Substitutions in a minibinder against a DUF1367 domain-containing protein

The target was a DUF1367 domain-containing protein from Burkholderiales.

Target sequence: MEILLTKAADGTLRPLDEAQADLLKRYATDTLIRCEVKQVRNPRFHRKFFALLTLGFESWEPPILEYKGFEVQKDFEHFREDVTIAAGFYVVTTNLHGSVRLRAQSISFASMKQDEFERLYNAVANVLLQKVLTRYTRADLDQVINRVLGFCS

Starting binder sequence: SMKEAMIEYYKEEIDKLVSKAYSKIEKLNEKDAEELDAVMEKLKEEYHANLENPEALKEIVEKLEAVVEEAKEKLAQ

Here is the predicted structure of the unmutated complex.
């Protein structure tokens, strides 16, 4: 679960607004809460990459709609990981049994150079055009992304 | 500050919703796409007029959510 917090002048972390505070009502007072705290990122690369993934995810029709009587739902984070691995951005890990697993590479846009970003973006775009956006040309994809970016620029 | 954090939060939500909206609008027929594109252009003007107003940005988030829902409904027809 994601809850947005702001750091007050006294150093405490507080809910951003009433809606975020309402999410905390599920926890009783004086309980120990474990969380992972990340500063919100705001790089131009992050925005462009997210727009690309969103276009792919919204257009993606999963090959399996039901599993053992349960509806199969799309999950954006799993989609992002799968596409990132397919684009060649992964780390190779092993377990106690010596099995090999691919895990999507962690991406830090804050430290990424322009040419590194272009390689990542183009590789992911190619995966999406090949496997998800099969009716798109690269120009079609670029046009949608430019409209998204132009809204906030 | 609290105000600056709210502005940043709503701008990120707007980025996400704009991506979703245009991704769905692109798949609509020409007439429906033109209608929702006109709404998006008006929202773009409101956004740039209110870059430092968290209440206005929140309203823009809500309007963008409505555009996404309308586009989703049209695609389901």
């Amino acid at each position: 679960m994601e809850i947005l917090l702001t750091k007050a002048a006294d150093g405490t972390l507080r809910p951003l607004d009433e809606a975020q505070a309402d999410l905390l009502k599920r926890y009783a007072t004086d309980t120990l809460i474990r969380c992972e705290v990340k500063q919100v990122r705001n790089p131009r690369f992050h925005r462009k990459f997210f727009a690309l993934l969103t276009l792919g995810f919204e257009s993606w029709e999963p090959p399996i709609l039901e599993y053992k009587g349960f509806e199969v739902q799309k999950d954006f984070e799993h989609f992002r990981e799968d596409v990132t691995i397919a684009a060649g951005f992964y780390v190779v890990t092993t377990n106690l049994h010596g099995s090999v697993r691919l895990r999507a590479q962690s991406i830090s846009f804050a430290s990424m150079k322009q040419d590194e970003f272009e390689r990542l973006y183009n590789a992911v775009a190619n995966v999406l055009l090949q496997k998800v956006l099969t009716r798109y040309t690269r120009a079609d994809l670029d046009q949608v992304i430019n409209r998204v970016l132009g809204f906030c620029s | 500050s609290m105000k600056e954090a709210m502005i940043e939060y709503y701008k990120e939500e707007i980025d996400k919703l704009v991506s979703k909206a245009y991704s769905k609008i692109e798949k609509l027929n020409e007439k429906d796409a033109e209608e929702l594109d006109a709404v998006m252009e008006k929202l773009k003007e409101e956004y740039h007029a209110n870059l430092e107003n968290p209440e206005a940005l929140k309203e823009i988030v809500e309007k963008l959510e409505a555009v996404v829902e309308e586009a989703k409904e049209k695609l389901a027809q």

All structures and outcomes below were computed by a structure prediction model, not measured, and real binding may differ.

1. The mutant E26A ranked better than the starting design and became the parent, the design on which the next substitution was made. Glu26, in the binder's first helix, had rested against the target's Tyr136 and Val144, whereas alanine only grazed them. Since contact decreased, the benefit may have come from removing a charge from a largely nonpolar surface, or from alanine's preference for helices.

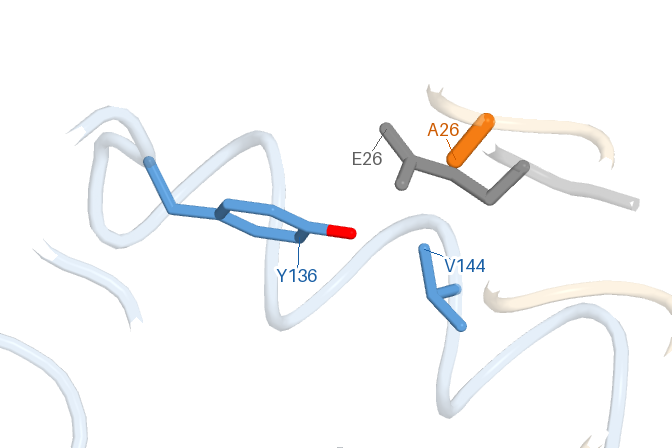
E26A beside the target's Tyr136 and Val144, with the old side chain in gray, the new one in orange and target residues in blue. Each close-up shows one of several predicted models, with close polar atoms joined by dashes; a bond that most other predictions lack is treated as absent in the text.

2. K44I ranked far worse, and the parent was kept. In the binder's second helix, Lys44 had hydrogen-bonded to the backbone of the target's Gly150 and lain against Phe151. With isoleucine, the model could not place the binder reliably, so there were no new contacts to compare. A short side chain that branches close to the backbone may have fitted this spot poorly.

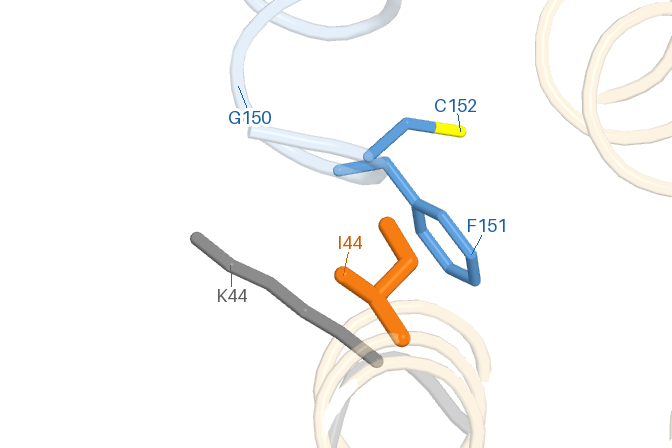
K44I, overlaid on the parent's pose, with the target's Gly150, Phe151 and Cys152.

3. Y47K was predicted to weaken binding and was dropped. Tyr47, also in the second helix, had covered the target's Phe151 and Cys152. Lysine still touched Phe151 and added a hydrogen bond to its backbone, while contact with Cys152 passed from the binder's Tyr47 and His48 to Asp15 and Val18. The new bond apparently did not make up for losing a broad aromatic surface.

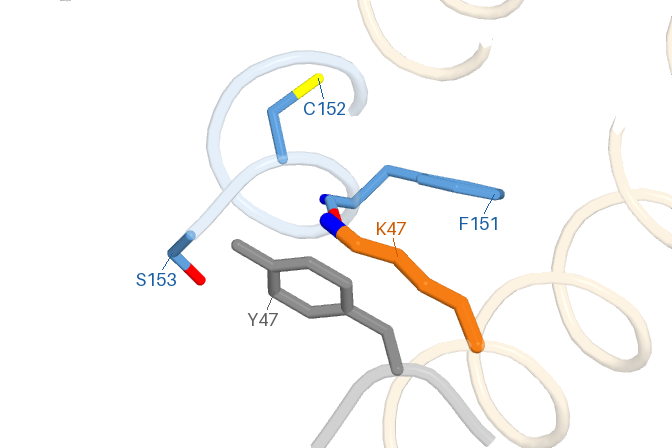
Y47K with the target's Phe151, Cys152 and Ser153.

4. With S23I, the design ranked better, and this mutant became the parent. Ser23, in the first helix, had touched only the target's Leu55. Isoleucine reached Leu55, Leu133, Tyr136 and Val144, and its backbone hydrogen-bonded to Tyr136. The binder's Lys27 also gained a hydrogen bond to the backbone of Arg135, although the second helix lost contact with Cys152. The likely explanation was that isoleucine filled a hydrophobic pocket that serine had left mostly empty.

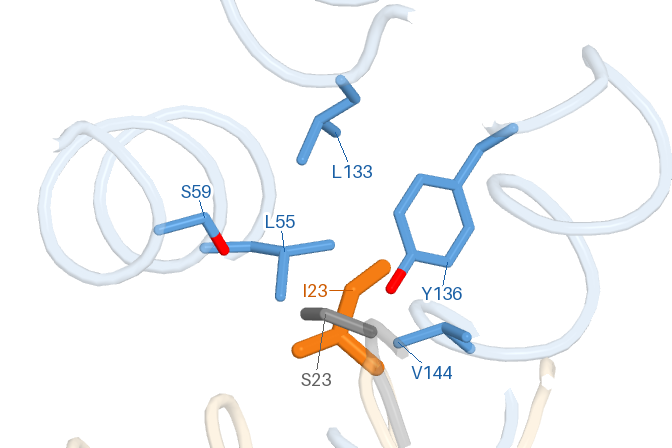
S23I among the target's Leu55, Ser59, Leu133, Tyr136 and Val144.

5. Y22Q ranked far worse and was discarded. The ring of Tyr22, in the first helix, had lain against the target's Arg147, Val148 and Phe151. The glutamine mutant gave no dependable model of the complex. A flexible polar amide offers little of a ring's flat nonpolar face, and that face was probably an anchor for the interface.

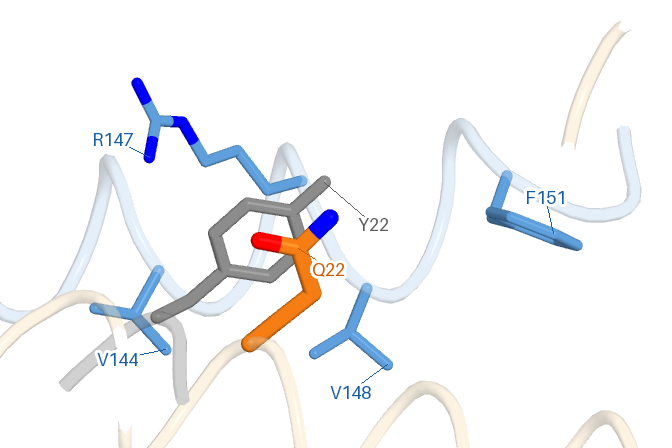
Y22Q with the target's Val144, Arg147, Val148 and Phe151.

6. I23M left the ranking about the same, so isoleucine stayed. Methionine met the same target residues, Leu55, Leu133, Tyr136 and Val144, and kept the backbone hydrogen bond to Tyr136, though the binder's Ser19 slipped off Leu55. The pocket seemed to accept either a branched or an unbranched hydrophobic side chain of about this size.

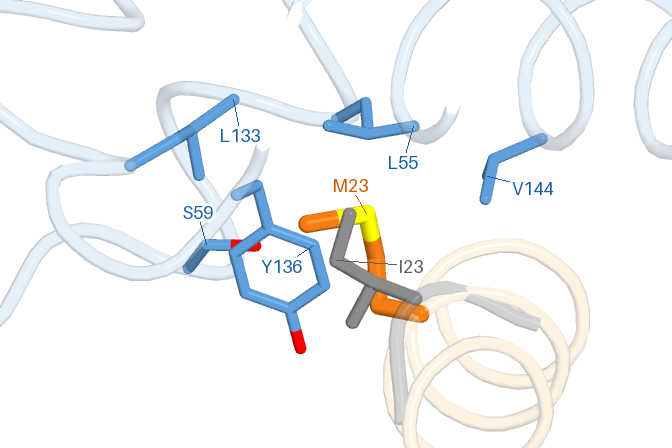
I23M among the target's Leu55, Ser59, Leu133, Tyr136 and Val144.

7. D15Q and K27E, made together in the first helix, ranked worse and were not kept. Asp15 had only brushed the target's Thr54 and Cys152, and glutamine settled against Cys152. Lys27 had lain on Tyr136, hydrogen-bonded to the Arg135 backbone and formed a salt bridge with Asp140. Glutamate kept only the Tyr136 contact, adding a hydrogen bond there. Reversing the charge near Asp140 was a plausible cause, but neither substitution was tested alone.

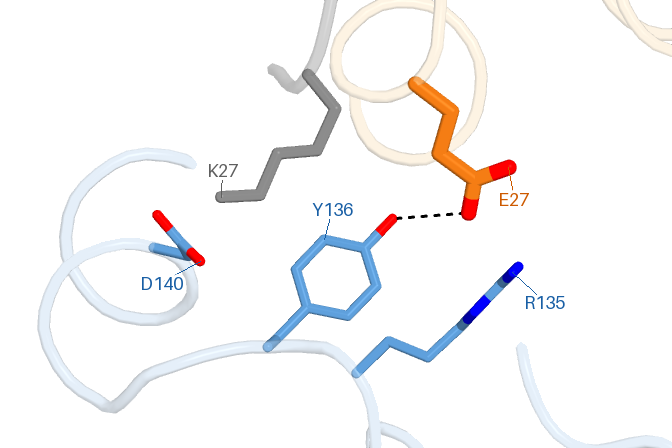
K27E with the target's Arg135, Tyr136 and Asp140.

8. K16Y was predicted to weaken binding greatly, and the parent stood. Lys16, in the first helix, had rested on the target's Glu58, while tyrosine made only glancing contact with Glu58 and Thr54. The whole binder shifted. Its Asp15 gained a salt bridge with Arg47, but Val18 left Val148, Ser19 left Leu55 and Ile23 left Leu133. A positive side chain near Glu58 may have helped to hold the helix where its nonpolar residues fitted best.

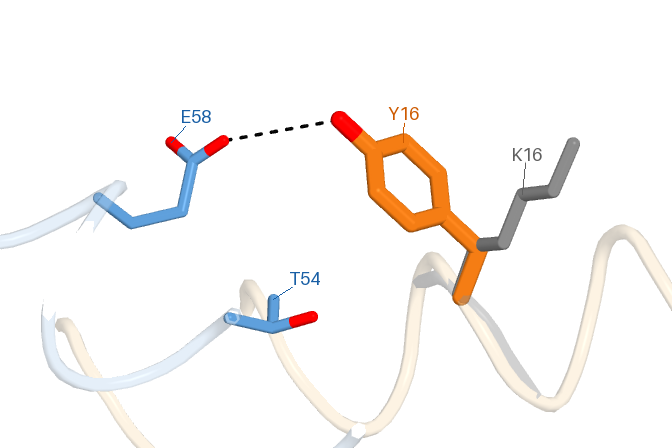
K16Y near the target's Thr54 and Glu58, with the parent laid onto the mutant's pose.

9. The double mutant Y22M and K24Y ranked far worse and was set aside. Methionine kept the target's Val148 but lost the contacts that Tyr22 had made with Arg147 and Phe151. Next along the interface, Lys24 had scarcely reached Tyr136, and the new tyrosine lay on Glu58 and hydrogen-bonded to it. The binder again moved, pulling Ile23 off Leu133. Loss of the ring at position 22 would agree with mutant 5, although K24Y could also have contributed.

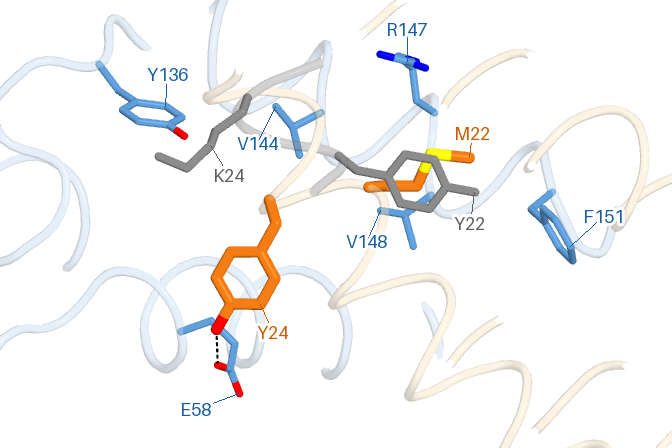
Y22M and K24Y with the target's Glu58, Tyr136, Arg147, Val148 and Phe151.

10. A26W combined with K27Y ranked far worse, so neither was carried forward. Where alanine had made little contact, tryptophan spread over the target's Asp140, Gln143, Val144 and Arg147 and hydrogen-bonded to Asp140. Tyr27 lay against Arg135 and Tyr136 and bonded to their backbone, but lacked lysine's salt bridge with Asp140. Meanwhile, the binder's Ile23 lost Leu133 and Val144. The two bulky rings may have propped the helix away from the pocket, gaining contacts at the rim at the expense of the core.

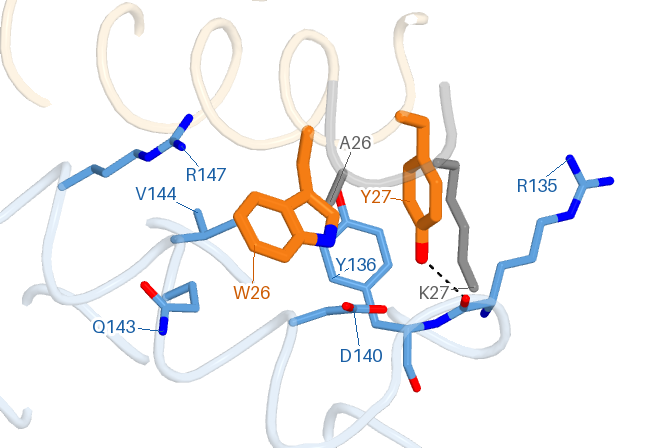
A26W and K27Y with the target's Arg135, Tyr136, Asp140, Gln143, Val144 and Arg147.

11. K20R together with A26V was predicted to strengthen binding, and this mutant became the parent. In the first helix, Arg20 stayed against the target's Glu58 but lacked the salt bridge that lysine had made. Valine turned alanine's faint contacts into packing against Tyr136, Asp140, Gln143 and Val144. A compact, uncharged side chain plausibly filled this space without crowding Ile23. The contacts pointed toward valine, but the gain could be assigned only to the pair.

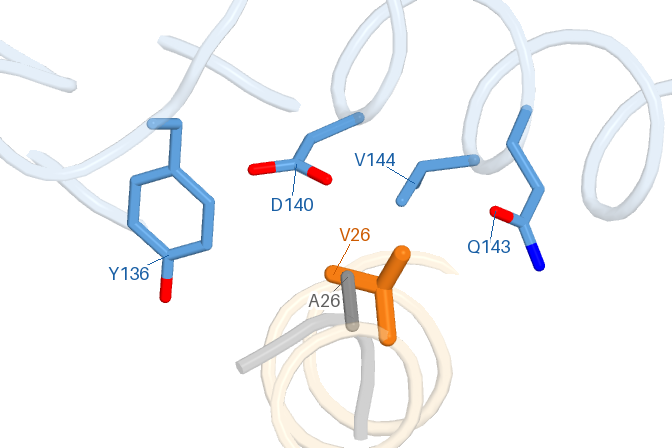
A26V with the target's Tyr136, Asp140, Gln143 and Val144.

12. Y22F with K44Y made little difference to the ranking, and the parent was retained. Phenylalanine preserved the contacts of Tyr22 with the target's Arg147, Val148 and Phe151, suggesting that the ring mattered more than the hydroxyl. Tyr44 stayed on Phe151 but lost lysine's packing and hydrogen bond with Gly150. Unless the two substitutions offset each other, that bond was dispensable, and its loss alone would not explain mutant 2.

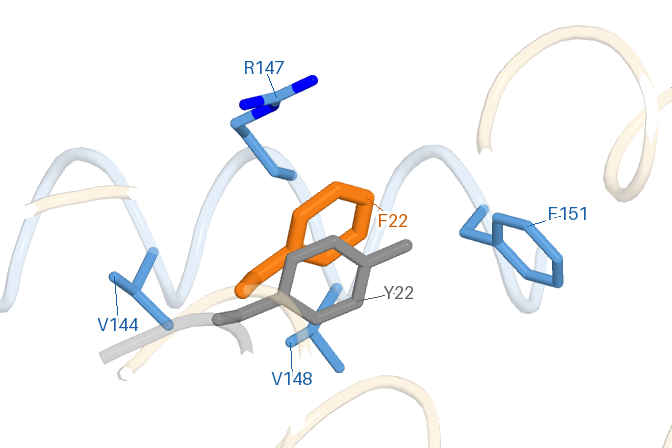
Y22F with the target's Val144, Arg147, Val148 and Phe151.

13. V18H ranked worse and was not adopted. Val18, in the first helix, had sat against the target's Val148 and Phe151. Histidine kept both and added a hydrogen bond to the Val148 backbone. Around it, the binder's Ile14 gained contact with Phe151 and His48 with Cys152, while Leu43 lost Phe151. A larger, more polar side chain probably disturbed the hydrophobic cluster around that target ring.

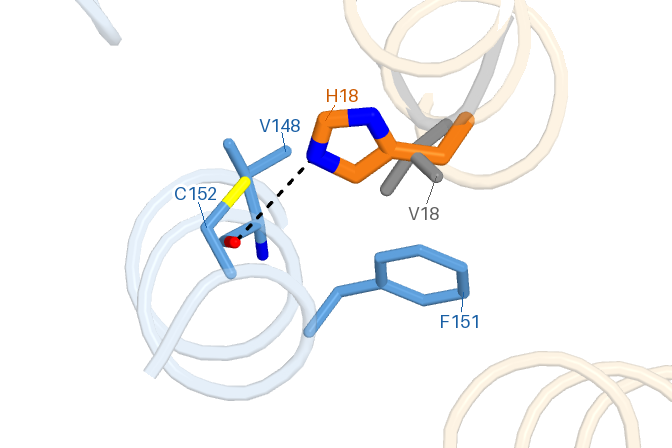
V18H with the target's Val148, Phe151 and Cys152.

14. For R20Y, the model predicted weaker binding, so arginine remained. Both side chains lay against the target's Glu58, and tyrosine also hydrogen-bonded to it. However, the substitution removed a positive charge beside that acidic residue, and the binder's Ile23 lost contact with Leu133. Either change may have outweighed the new bond.

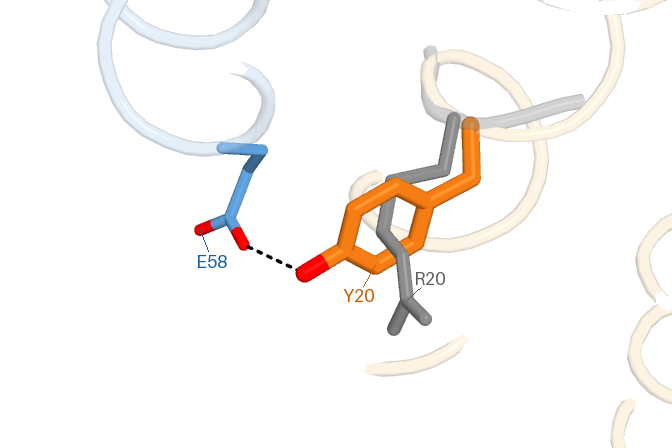
R20Y beside the target's Glu58.

15. D37N ranked about level with the parent and was not taken up. Asp37, in the second helix, had formed a salt bridge with the target's Arg147, and asparagine simply rested against that arginine. The charge pair seemed to add little, as is common where water competes for both partners.

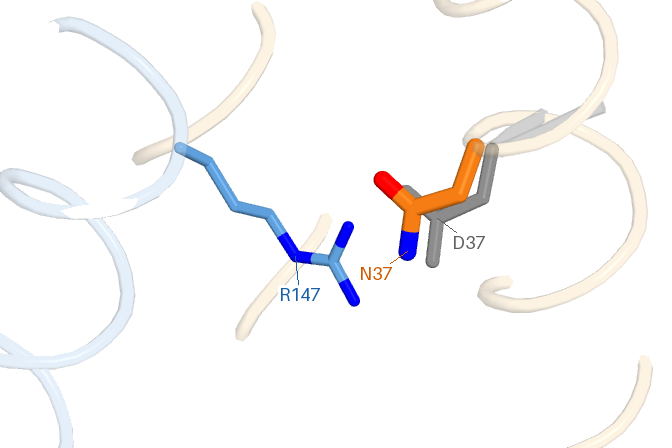
D37N beside the target's Arg147.

16. The pair K16Q and Y22K ranked far worse and was discarded. Lys16 had touched the target's Glu58, and Tyr22 had covered Arg147, Val148 and Phe151, but no trustworthy arrangement of the two proteins emerged for the mutant. Lysine at position 22 removed the ring and would have brought a positive charge close to Arg147. That was a likely cause, though the effect of K16Q could not be separated from it.

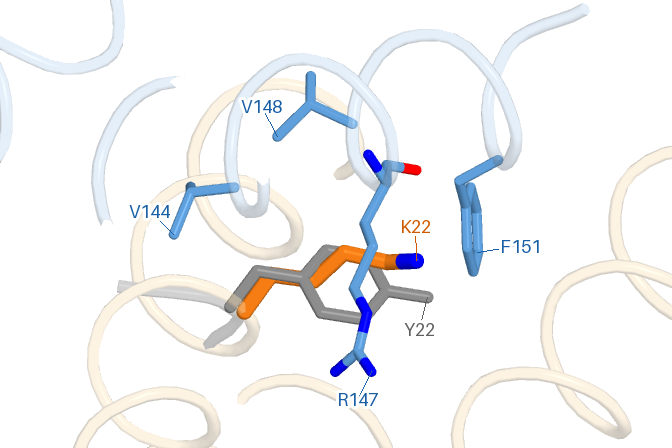
Y22K, overlaid on the parent's pose, with the target's Val144, Arg147, Val148 and Phe151.

17. Y22R ranked far worse, leaving the parent unchanged. The model was again unsure where the binder belonged. Arginine is large and has a flat tip, but it is charged, and it probably could not replace tyrosine's ring on the target's Val148 and Phe151, especially beside Arg147. Size alone was evidently not enough here.

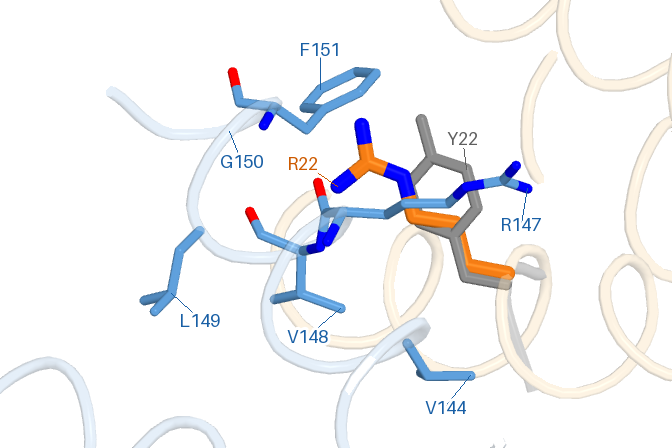
Y22R, overlaid on the parent's pose, with the target's Val144, Arg147, Val148, Leu149, Gly150 and Phe151.

18. I23K was predicted to weaken binding, and isoleucine was kept. Lysine held on to the target's Leu55 and Tyr136, including the backbone hydrogen bond, and formed a new bond to Ser59, but it gave up Leu133 and Val144. The binder's Arg20 also left Glu58, and Val26 left Asp140. The charged tip appeared to seek a polar partner, leaving part of the hydrophobic pocket unfilled.

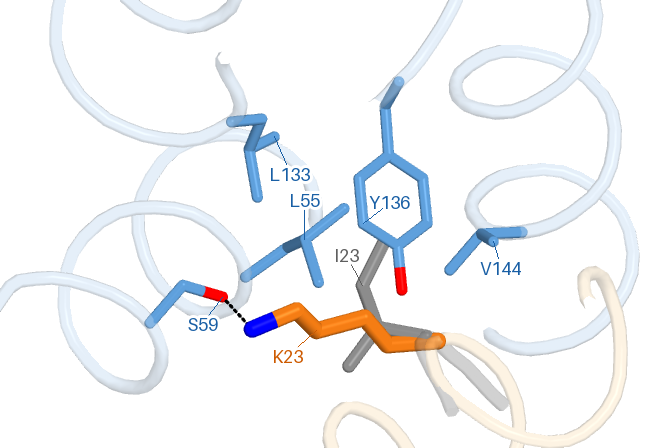
I23K among the target's Leu55, Ser59, Leu133, Tyr136 and Val144.

The best design overall was mutant 11, which differed from the start by K20R, S23I and E26V, the last reached by way of alanine. It ranked far better than the starting design, and its interface was predicted with confidence.

Final binder sequence: SMKEAMIEYYKEEIDKLVSRAYIKIVKLNEKDAEELDAVMEKLKEEYHANLENPEALKEIVEKLEAVVEEAKEKLAQ

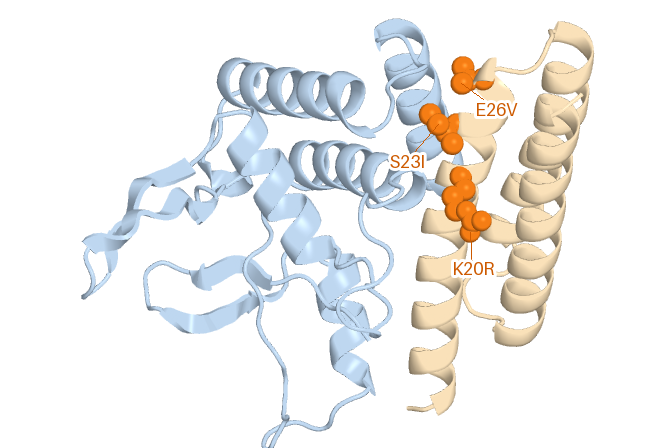
The final complex, with the target in pale blue, the binder in pale orange and the side chains that differ from the start as orange spheres.

Against this target, the predictions favored a binder that covered two nonpolar sites. At the target's Val148 and Phe151, they favored an aromatic ring at binder position 22, tyrosine or apparently phenylalanine, supported by a compact Val18 and by Tyr47, with Met40 and Leu43 also lying against Phe151. In the pocket formed by the target's Leu55, Leu133, Tyr136 and Val144, they favored isoleucine or methionine at position 23, with a small uncharged residue such as valine or alanine at 26.

Around these sites, the favored designs kept positive side chains at binder positions 16 and 20, near the target's Glu58, and at 27, near Asp140, although position 27 was changed only in double mutants. The charge at 37 seemed optional, and position 44 appeared to accept lysine or tyrosine but not isoleucine. The predictions argued against polar or charged replacements at 18, 22, 23 and 47, and against bulky rings at 16, at 20, or at 26 and 27 together. An extra hydrogen bond repeatedly failed to compensate when the hydrophobic packing was disturbed.